Q: How can a nanobody grip a site where helices bearing charged and polar groups adjoin a short strand with aromatic side chains?

A: It has to cover the greasy surfaces while giving any buried polar groups a partner. The target here is a self-protective colicin-like immunity protein from Paenibacillus. All structures and binding effects are computed in silico, not measured.

Q: These are the sequences, with the nanobody numbered sequentially rather than by an antibody scheme.

Target: MDWNFDTPENIQEFIVHLVNELEGIGETDLLRELKDWRDTFFTTSTEYFGELLVITKQLLNNKPKLSRTDIKNLKRLMLTLEDVLRG

Starting binder: QVQLVESGGGLVQPGGSLRLSCAASGSTSSDNIMGWYRQAPGKQRELVAHINSRGQTLYADSVKGRFTISRDNAKNTVYLQMNSLKPEDTAVYYCNENPGGLLVINGFVISGYGSWGQGTQVTVSS

This is the structural model for those sequences.
């Protein structure tokens, strides 16, 4: 239930989970943005994590019909990404 | 769950060519970055090439101009055309499906990797 975002692999696994959930509820705009992020070659950490942070904030603000657990984990991801980008 | 099956490996003389194929099954989105890595005995697995769903590509410097990655989204299949093969290309070649964006800095993959195939042996020897 509580997702661990210590590694890029764990973040990637959560993103796979989110894509599946968003497809299941029929969300299209934020799903497309998340899929575009997954399809991008990045050469800087700032763009990699920063663009994911933007999408994470949009998901939290627009609240598609995600579960309470998914919302909790999105908030935890947001905090992790903010920490990574600050340091 | 994605399953990746490589084929097309074999023994070839220096200067020869091979074409590798990787069929993806278990159906993830065709929007994922796919690619090829290789591992020679006693060495670390290294990036060879990636391709995204829009056909944009990324190659290791050691294979630029000799290898071409392509994909058929309708078949969920990725190909690696390998020309002008050298003995140093000898390795097990692994197909890769990356579930997140790909972060590469100075030829090193910093992001996670995702799913791997079982590998196919390529041997370049006279």
């Amino acid at each position: 239930m509580d997702w661990n975002f210590d590694t890029p692999e764990n973040i990637q696994e959560f993103i796979v989970h989110l894509v599946n959930e968003l497809e299941g509820i029929g969300e299209t705009d934020l799903l497309r943005e998340l899929k575009d992020w997954r399809d991008t070659f990045f050469t800087t950490s700032t763009e990699y994590f920063g663009e994911l942070l933007v999408i994470t904030k949009q998901l939290l603000n627009n609240k598609p019909k995600l579960s309470r657990t998914d919302i909790k984990n999105l908030k935890r991801l947001m905090l992790t990404l903010e920490d990574v980008l600050r340091g | 769950q994605v399953q990746l099956v490589e084929s097309g490996g074999g023994l070839v003389q220096p200067g020869g060519s091979l074409r590798l194929s990787c069929a993806a099954s278990g159906s993830t989105s065709s929007d994922n970055i796919m690619g090829w890595y290789r591992q020679a005995p006693g060495k670390q697995r290294e990036l060879v090439a990636h391709i995204n769903s829009r056909g944009q590509t990324l190659y290791a410097d050691s294979v630029k101009g000799r290898f071409t990655i392509s994909r058929d989204n309708a078949k969920n299949t990725v190909y690696l055309q390998m020309n002008s093969l050298k003995p140093e290309d000898t390795a097990v070649y692994y197909c890769n499906e990356n579930p997140g964006g790909l972060l590469v800095i100075n030829g090193f993959v910093i992001s996670g990797y995702g799913s791997w195939g079982q590998g196919t042996q390529v041997t370049v020897s006279s």

How do they meet?

A: The binder's CDR3 pairs with the target's T40–F42 strand and reaches the helices, while CDR1 and CDR2 gather around target D39 and F41. This design is the first template, the running best on which substitutions are made.

Q: What do D31W, L102N and S111T do?

A: Predicted binding is much weaker, and no reliable pose emerges. In the template, D31 forms a salt bridge with target K35, S111 rests on target Y48, and L102 pairs with the strand while covering target F41. Polar asparagine may cover that ring poorly, though any of the substitutions could be responsible.

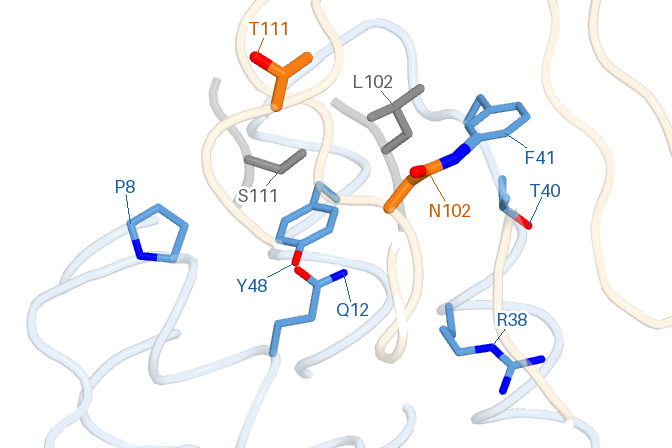
L102N and S111T near target F41 and Y48, with old side chains gray, new ones orange and target residues blue. Here and below, any dashes link polar atoms that lie close in one sampled model; the text goes by what most predictions agree on, which may be fewer bonds.

Q: What about S29L, I110Y and Y113F?

A: This design outperforms the template in silico and replaces it. F113 makes backbone hydrogen bonds to target E9 and Q12, which tyrosine only brushed. L29 has no steady contact, Y110 still just grazes target P8, and D31 loses its salt bridge. Better seating of CDR3 may explain the gain, but no substitution is isolated.

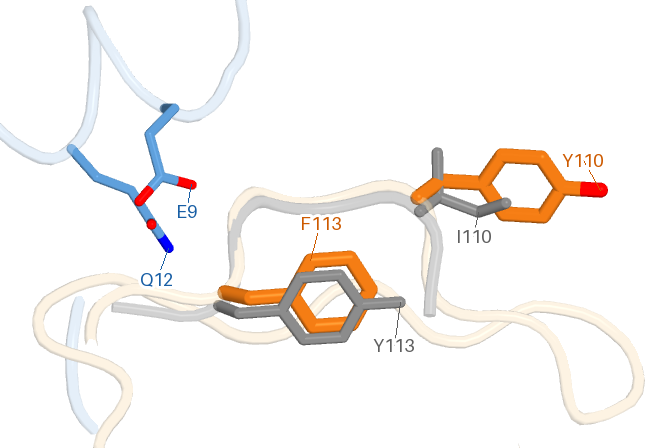
Y113F and I110Y with target E9 and Q12.

Q: And I33N, V104I and I105P?

A: They are expected to reduce affinity sharply, and the pose is uncertain. I33 normally lies against target D39 and F41, and V104 pairs with the target F42 backbone. Asparagine gives up hydrophobic surface, while a proline beside V104 could distort the pairing.

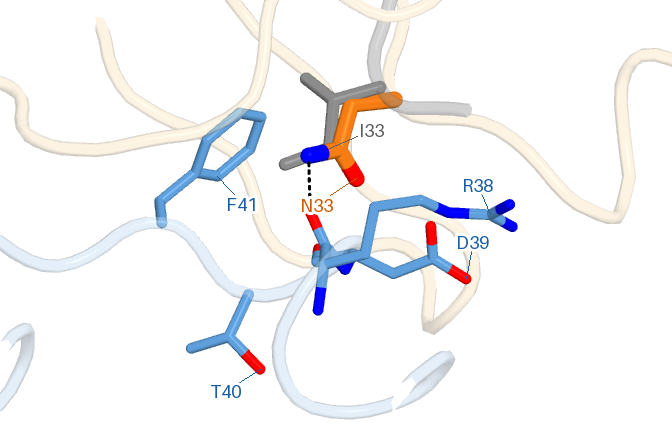
I33N beside target D39 and F41.

Q: How do N98I, G100P and Y110V fare?

A: The design underperforms badly in silico, with no dependable pose. Isoleucine cannot reproduce N98's side-chain hydrogen bond to target Q12, and proline may restrict a turn that G100 permits. Y110 has little contact to lose.

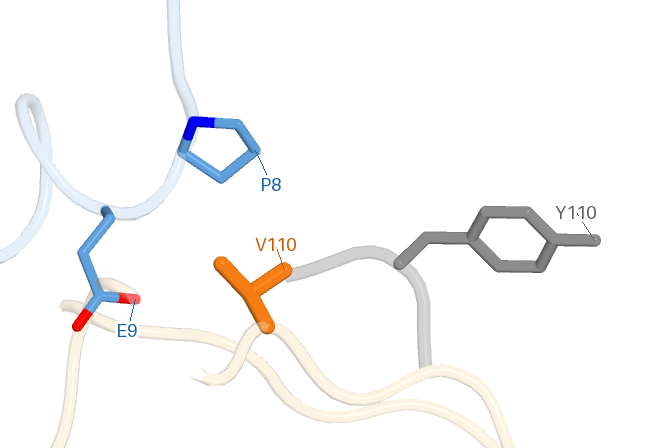
Y110V laid onto the template's pose, near target P8 and E9.

Q: What follows from G100S, L102G and I105Y?

A: Predicted binding is far weaker, and the model cannot place the binder with confidence. G100 and I105 touch the target only lightly. Glycine at 102 removes leucine's cover over target F41 and may loosen the paired backbone.

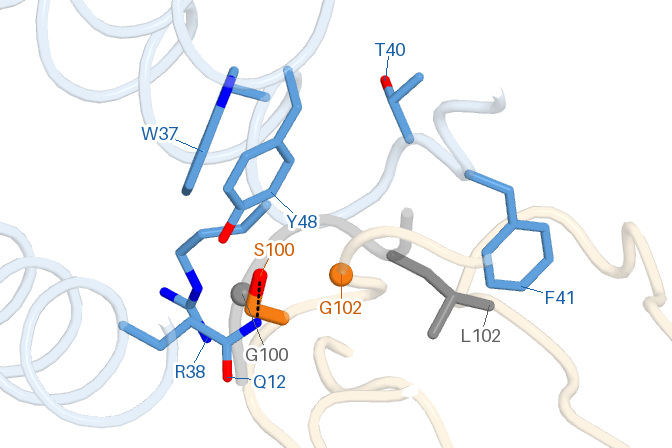
L102G and G100S with target R38, T40 and F41.

Q: Suppose the substitutions are I33L, N52D and S53K?

A: A large drop in affinity is expected, without a trustworthy pose. The template's N52 and S53 hydrogen-bond to target D39, and I33 packs against it. Aspartate would put like charges together, and lysine lacks serine's short hydroxyl, so this polar cluster may be disrupted.

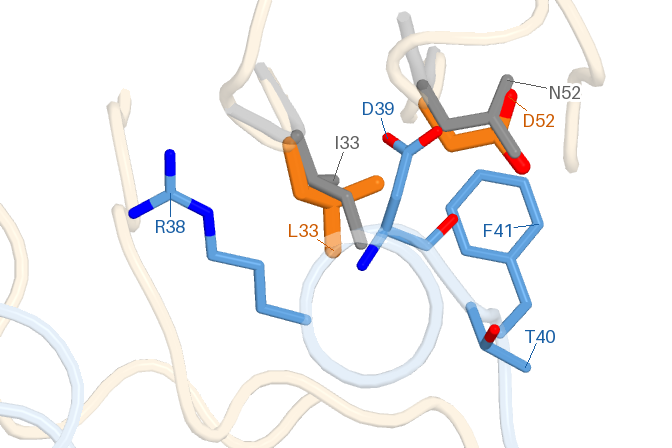
I33L and N52D laid onto the template's pose, near target D39 and F41.

Q: What of N32D, R54H and F113R?

A: These underperform by a wide margin in silico, leaving the pose unresolved. N32 only skims target R38, but R54 forms a salt bridge with target D39 that mostly neutral histidine is unlikely to keep. Arginine at 113 might also disturb the backbone bonds to target E9 and Q12.

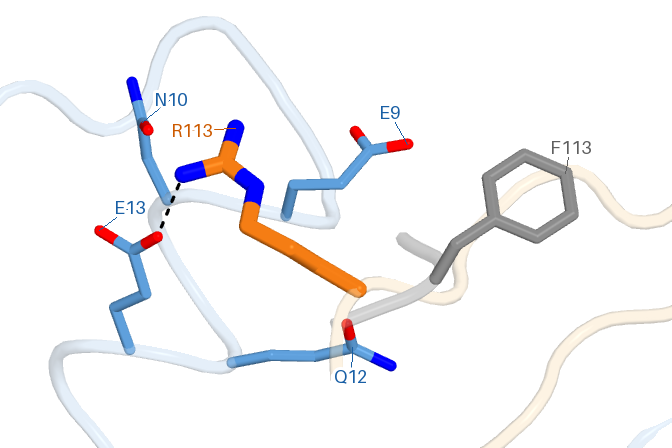
F113R near target E9, Q12 and E13.

Q: How about D31Y, N52T and P99K?

A: Predicted binding is about unchanged, so the template stays. Y31 now leans on target K35. T52 keeps the packing on target D39 and F41 but loses a hydrogen bond, and K99 trades packing on target V16 for a backbone bond to target R38. Hydrogen bonding to target Q12 shifts from N98 and G112 to G101. Gains and losses plausibly cancel.

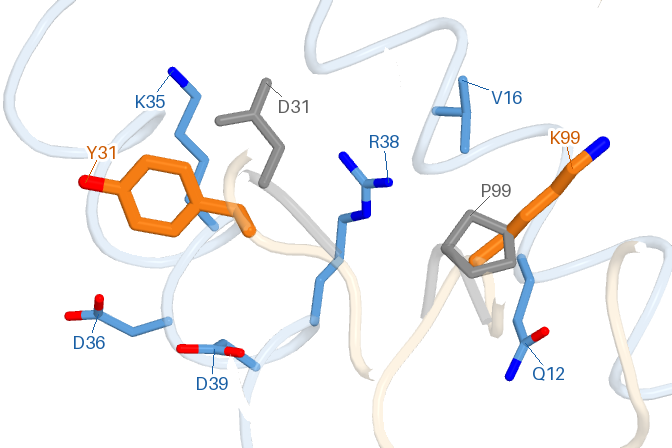
P99K and D31Y with target V16, K35 and R38.

Q: What happens with L58F, L103Y and S111I?

A: Affinity is expected to fall steeply, and no convincing pose appears. L58 sits on target F41, S111 on target Y48, and L103 fits among target F42, T43, T44, S45 and Y48. Every replacement is larger, so crowding is a reasonable guess.

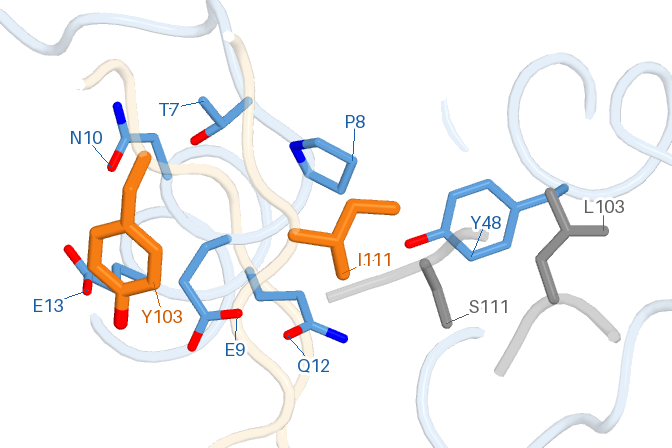
L103Y and S111I laid onto the template's pose, near target P8, Q12 and Y48.

Q: And D31Y with N52Y and P99L?

A: The design falls far below the template in silico and has no reliable pose. Since D31Y is tolerated alongside N52T and P99K, suspicion falls on the other substitutions. Tyrosine may be too large for N52's place against target D39 and F41, or leucine may reshape the loop where P99 meets target V16.

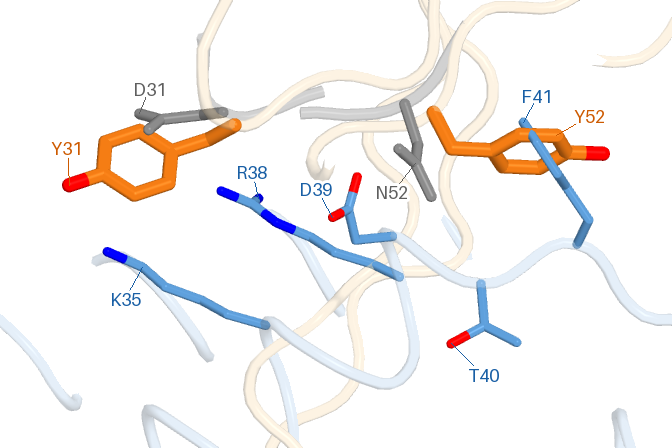
N52Y and D31Y laid onto the template's pose, near target K35, D39 and F41.

Q: What comes of I33N, N98I and V109P?

A: Predicted binding is much weaker. N33 hydrogen-bonds to the target R38 backbone but gives up packing on target D39 and F41. I98 loses the bond to target Q12, and P109 has no steady contact. Elsewhere, S53 loses its backbone bond to target D39, and S111 leaves target Y48. New polar contacts, including R54 with target D36, apparently fail to compensate.

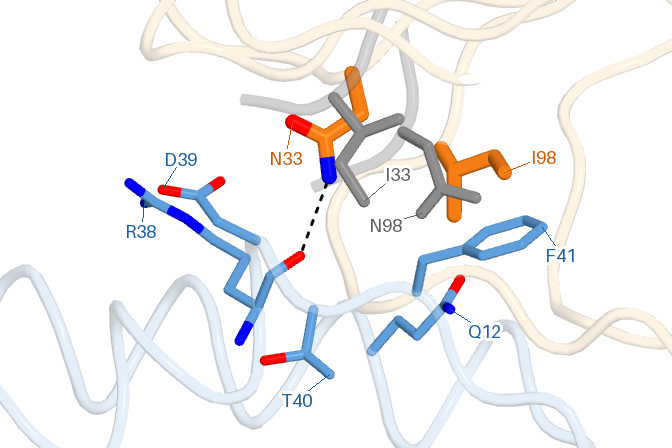
I33N and N98I with target Q12, R38 and F41.

Q: How do N32S, L103P and G112R compare?

A: They underperform heavily in silico, and the pose is in doubt. Proline at 103 removes leucine's broad packing between the strand-pairing residues. Arginine adds bulk where the G112 backbone bonds to target Q12. Either could unseat CDR3.

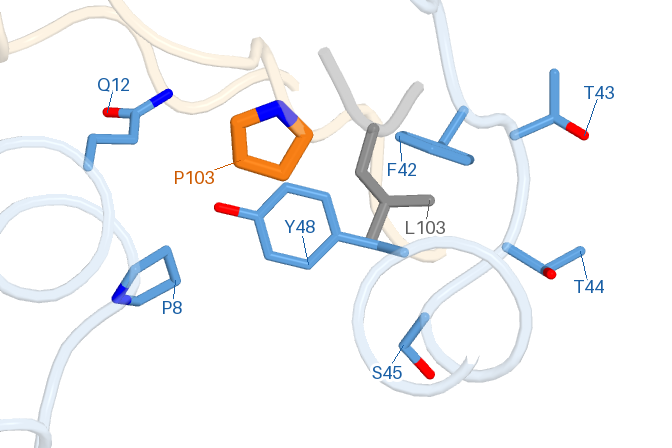
L103P near target F42, T43, T44, S45 and Y48.

Q: What about P99S, G100K and I105L?

A: Together they are expected to reduce affinity greatly. K100 gains a salt bridge to target E13 and packs on target V16, S99 swaps V16 packing for a backbone bond to target R38, and L105 reaches target T44. However, L102 loses its backbone pairing with target T40 and F42, and N98 its bond to target Q12. The strand pairing seems to be worth more than the added contacts.

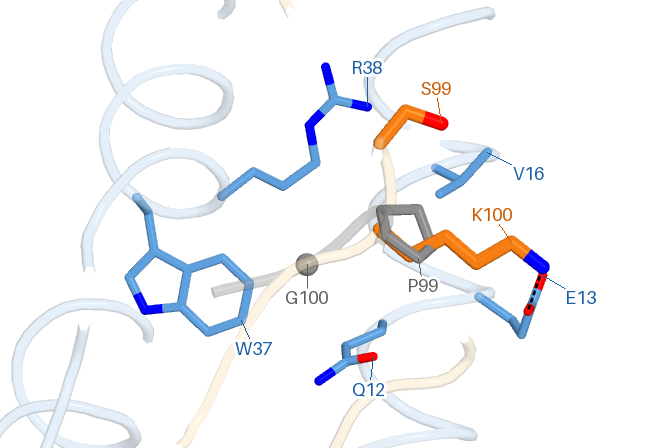
G100K and P99S with target E13, V16 and R38.

Q: And G101D, Y110R and S111N?

A: Predicted binding is far weaker, with no settled pose. G101 lies loosely beside target W37, R38, F42 and Y48, among others. Despite the nearby arginine, burying a carboxylate among those rings could be costly. Asparagine may also fit target Y48 less well than S111 does.

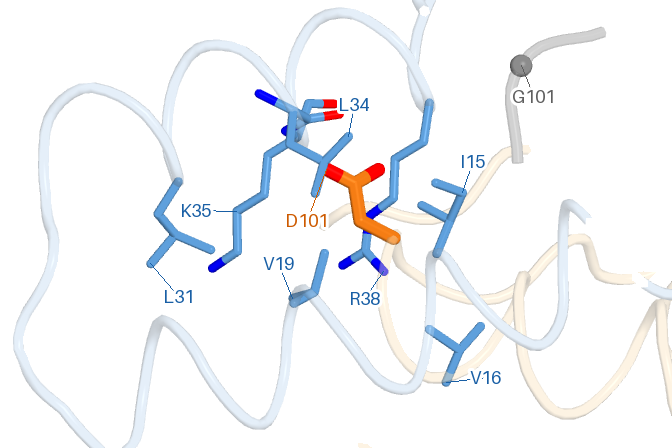
G101D laid onto the template's pose, with target V16, K35 and R38.

Q: What do D31N, L103F and Y110I give?

A: The design underperforms severely in silico and cannot be placed reliably. D31 has no steady contact in this template, and I110 restores the starting residue. That points to L103F, whose rigid ring may not fit leucine's space by target F42 and Y48.

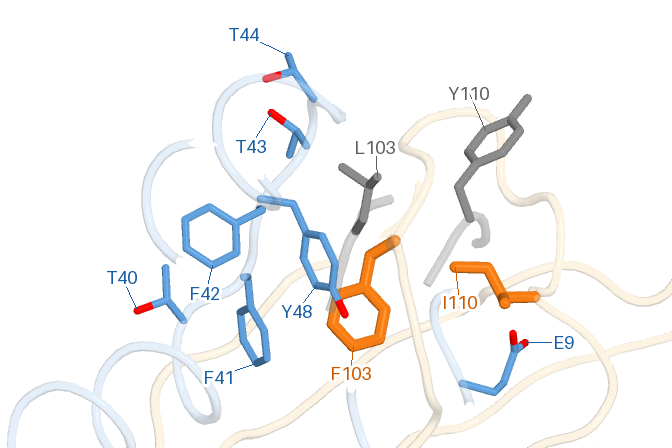
L103F and Y110I with target E9, F42 and Y48.

Q: What about L29S, T57S and G101P?

A: Predicted binding is stronger, and this becomes the template. Where glycine made only glancing contact, P101 packs on target W37, R38, F42 and Y48, and its backbone bonds to target Q12. S29 has no steady contact, S57 still just brushes target F41, and D31 regains its salt bridge to target K35. Proline plausibly fills a hollow and stiffens the loop, although its contribution is not isolated.

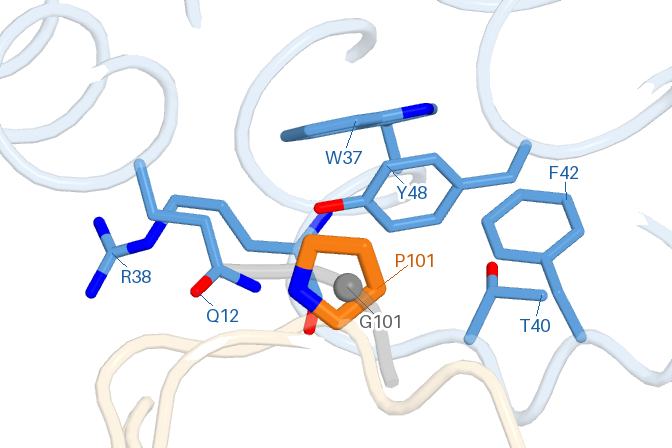
G101P among target Q12, W37, R38, F42 and Y48.

Q: And L58H, I105Q and Y110F?

A: A large loss of affinity is expected, with no credible pose. Histidine puts a polar ring where L58 covers target F41. The light contacts of I105 and Y110 explain little.

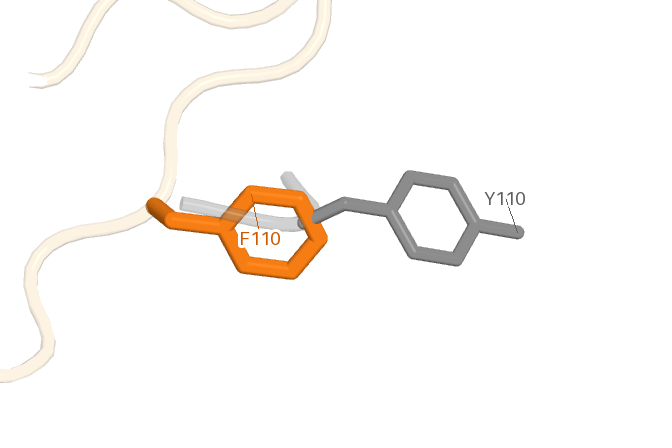
Y110F laid onto the template's pose, with no target residue close enough to draw.

Q: Which design is best overall?

A: The one carrying T57S, G101P, I110Y and Y113F, with position 29 back to serine. It outperforms the start in silico, with moderate confidence in its interface, though F113's backbone bonds do not persist in it.

Best binder: QVQLVESGGGLVQPGGSLRLSCAASGSTSSDNIMGWYRQAPGKQRELVAHINSRGQSLYADSVKGRFTISRDNAKNTVYLQMNSLKPEDTAVYYCNENPGPLLVINGFVYSGFGSWGQGTQVTVSS

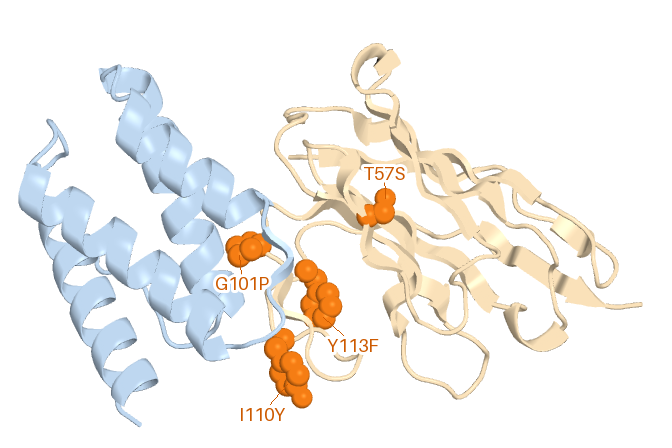
The whole complex, with the target pale blue, the binder pale orange and side chains that differ from the start as orange spheres.

Q: What does this target want from a binder?

A: The predictions favor backbone pairing of binder L102 and V104 with the target's T40–F42 strand. Around it, they favor aliphatic side chains at 33, 58 and 102 over target F41, leucine at 103, and proline at 101 against the target's aromatic residues. Small polar residues at 52 and 53, with R54, suit target D39, while CDR3 backbone groups satisfy target Q12.

They disfavor polar replacements over target F41, rings at 103, bulk at 111, and new salt bridges that come at the cost of strand pairing. Because the substitutions come in groups, each of these preferences is an inference.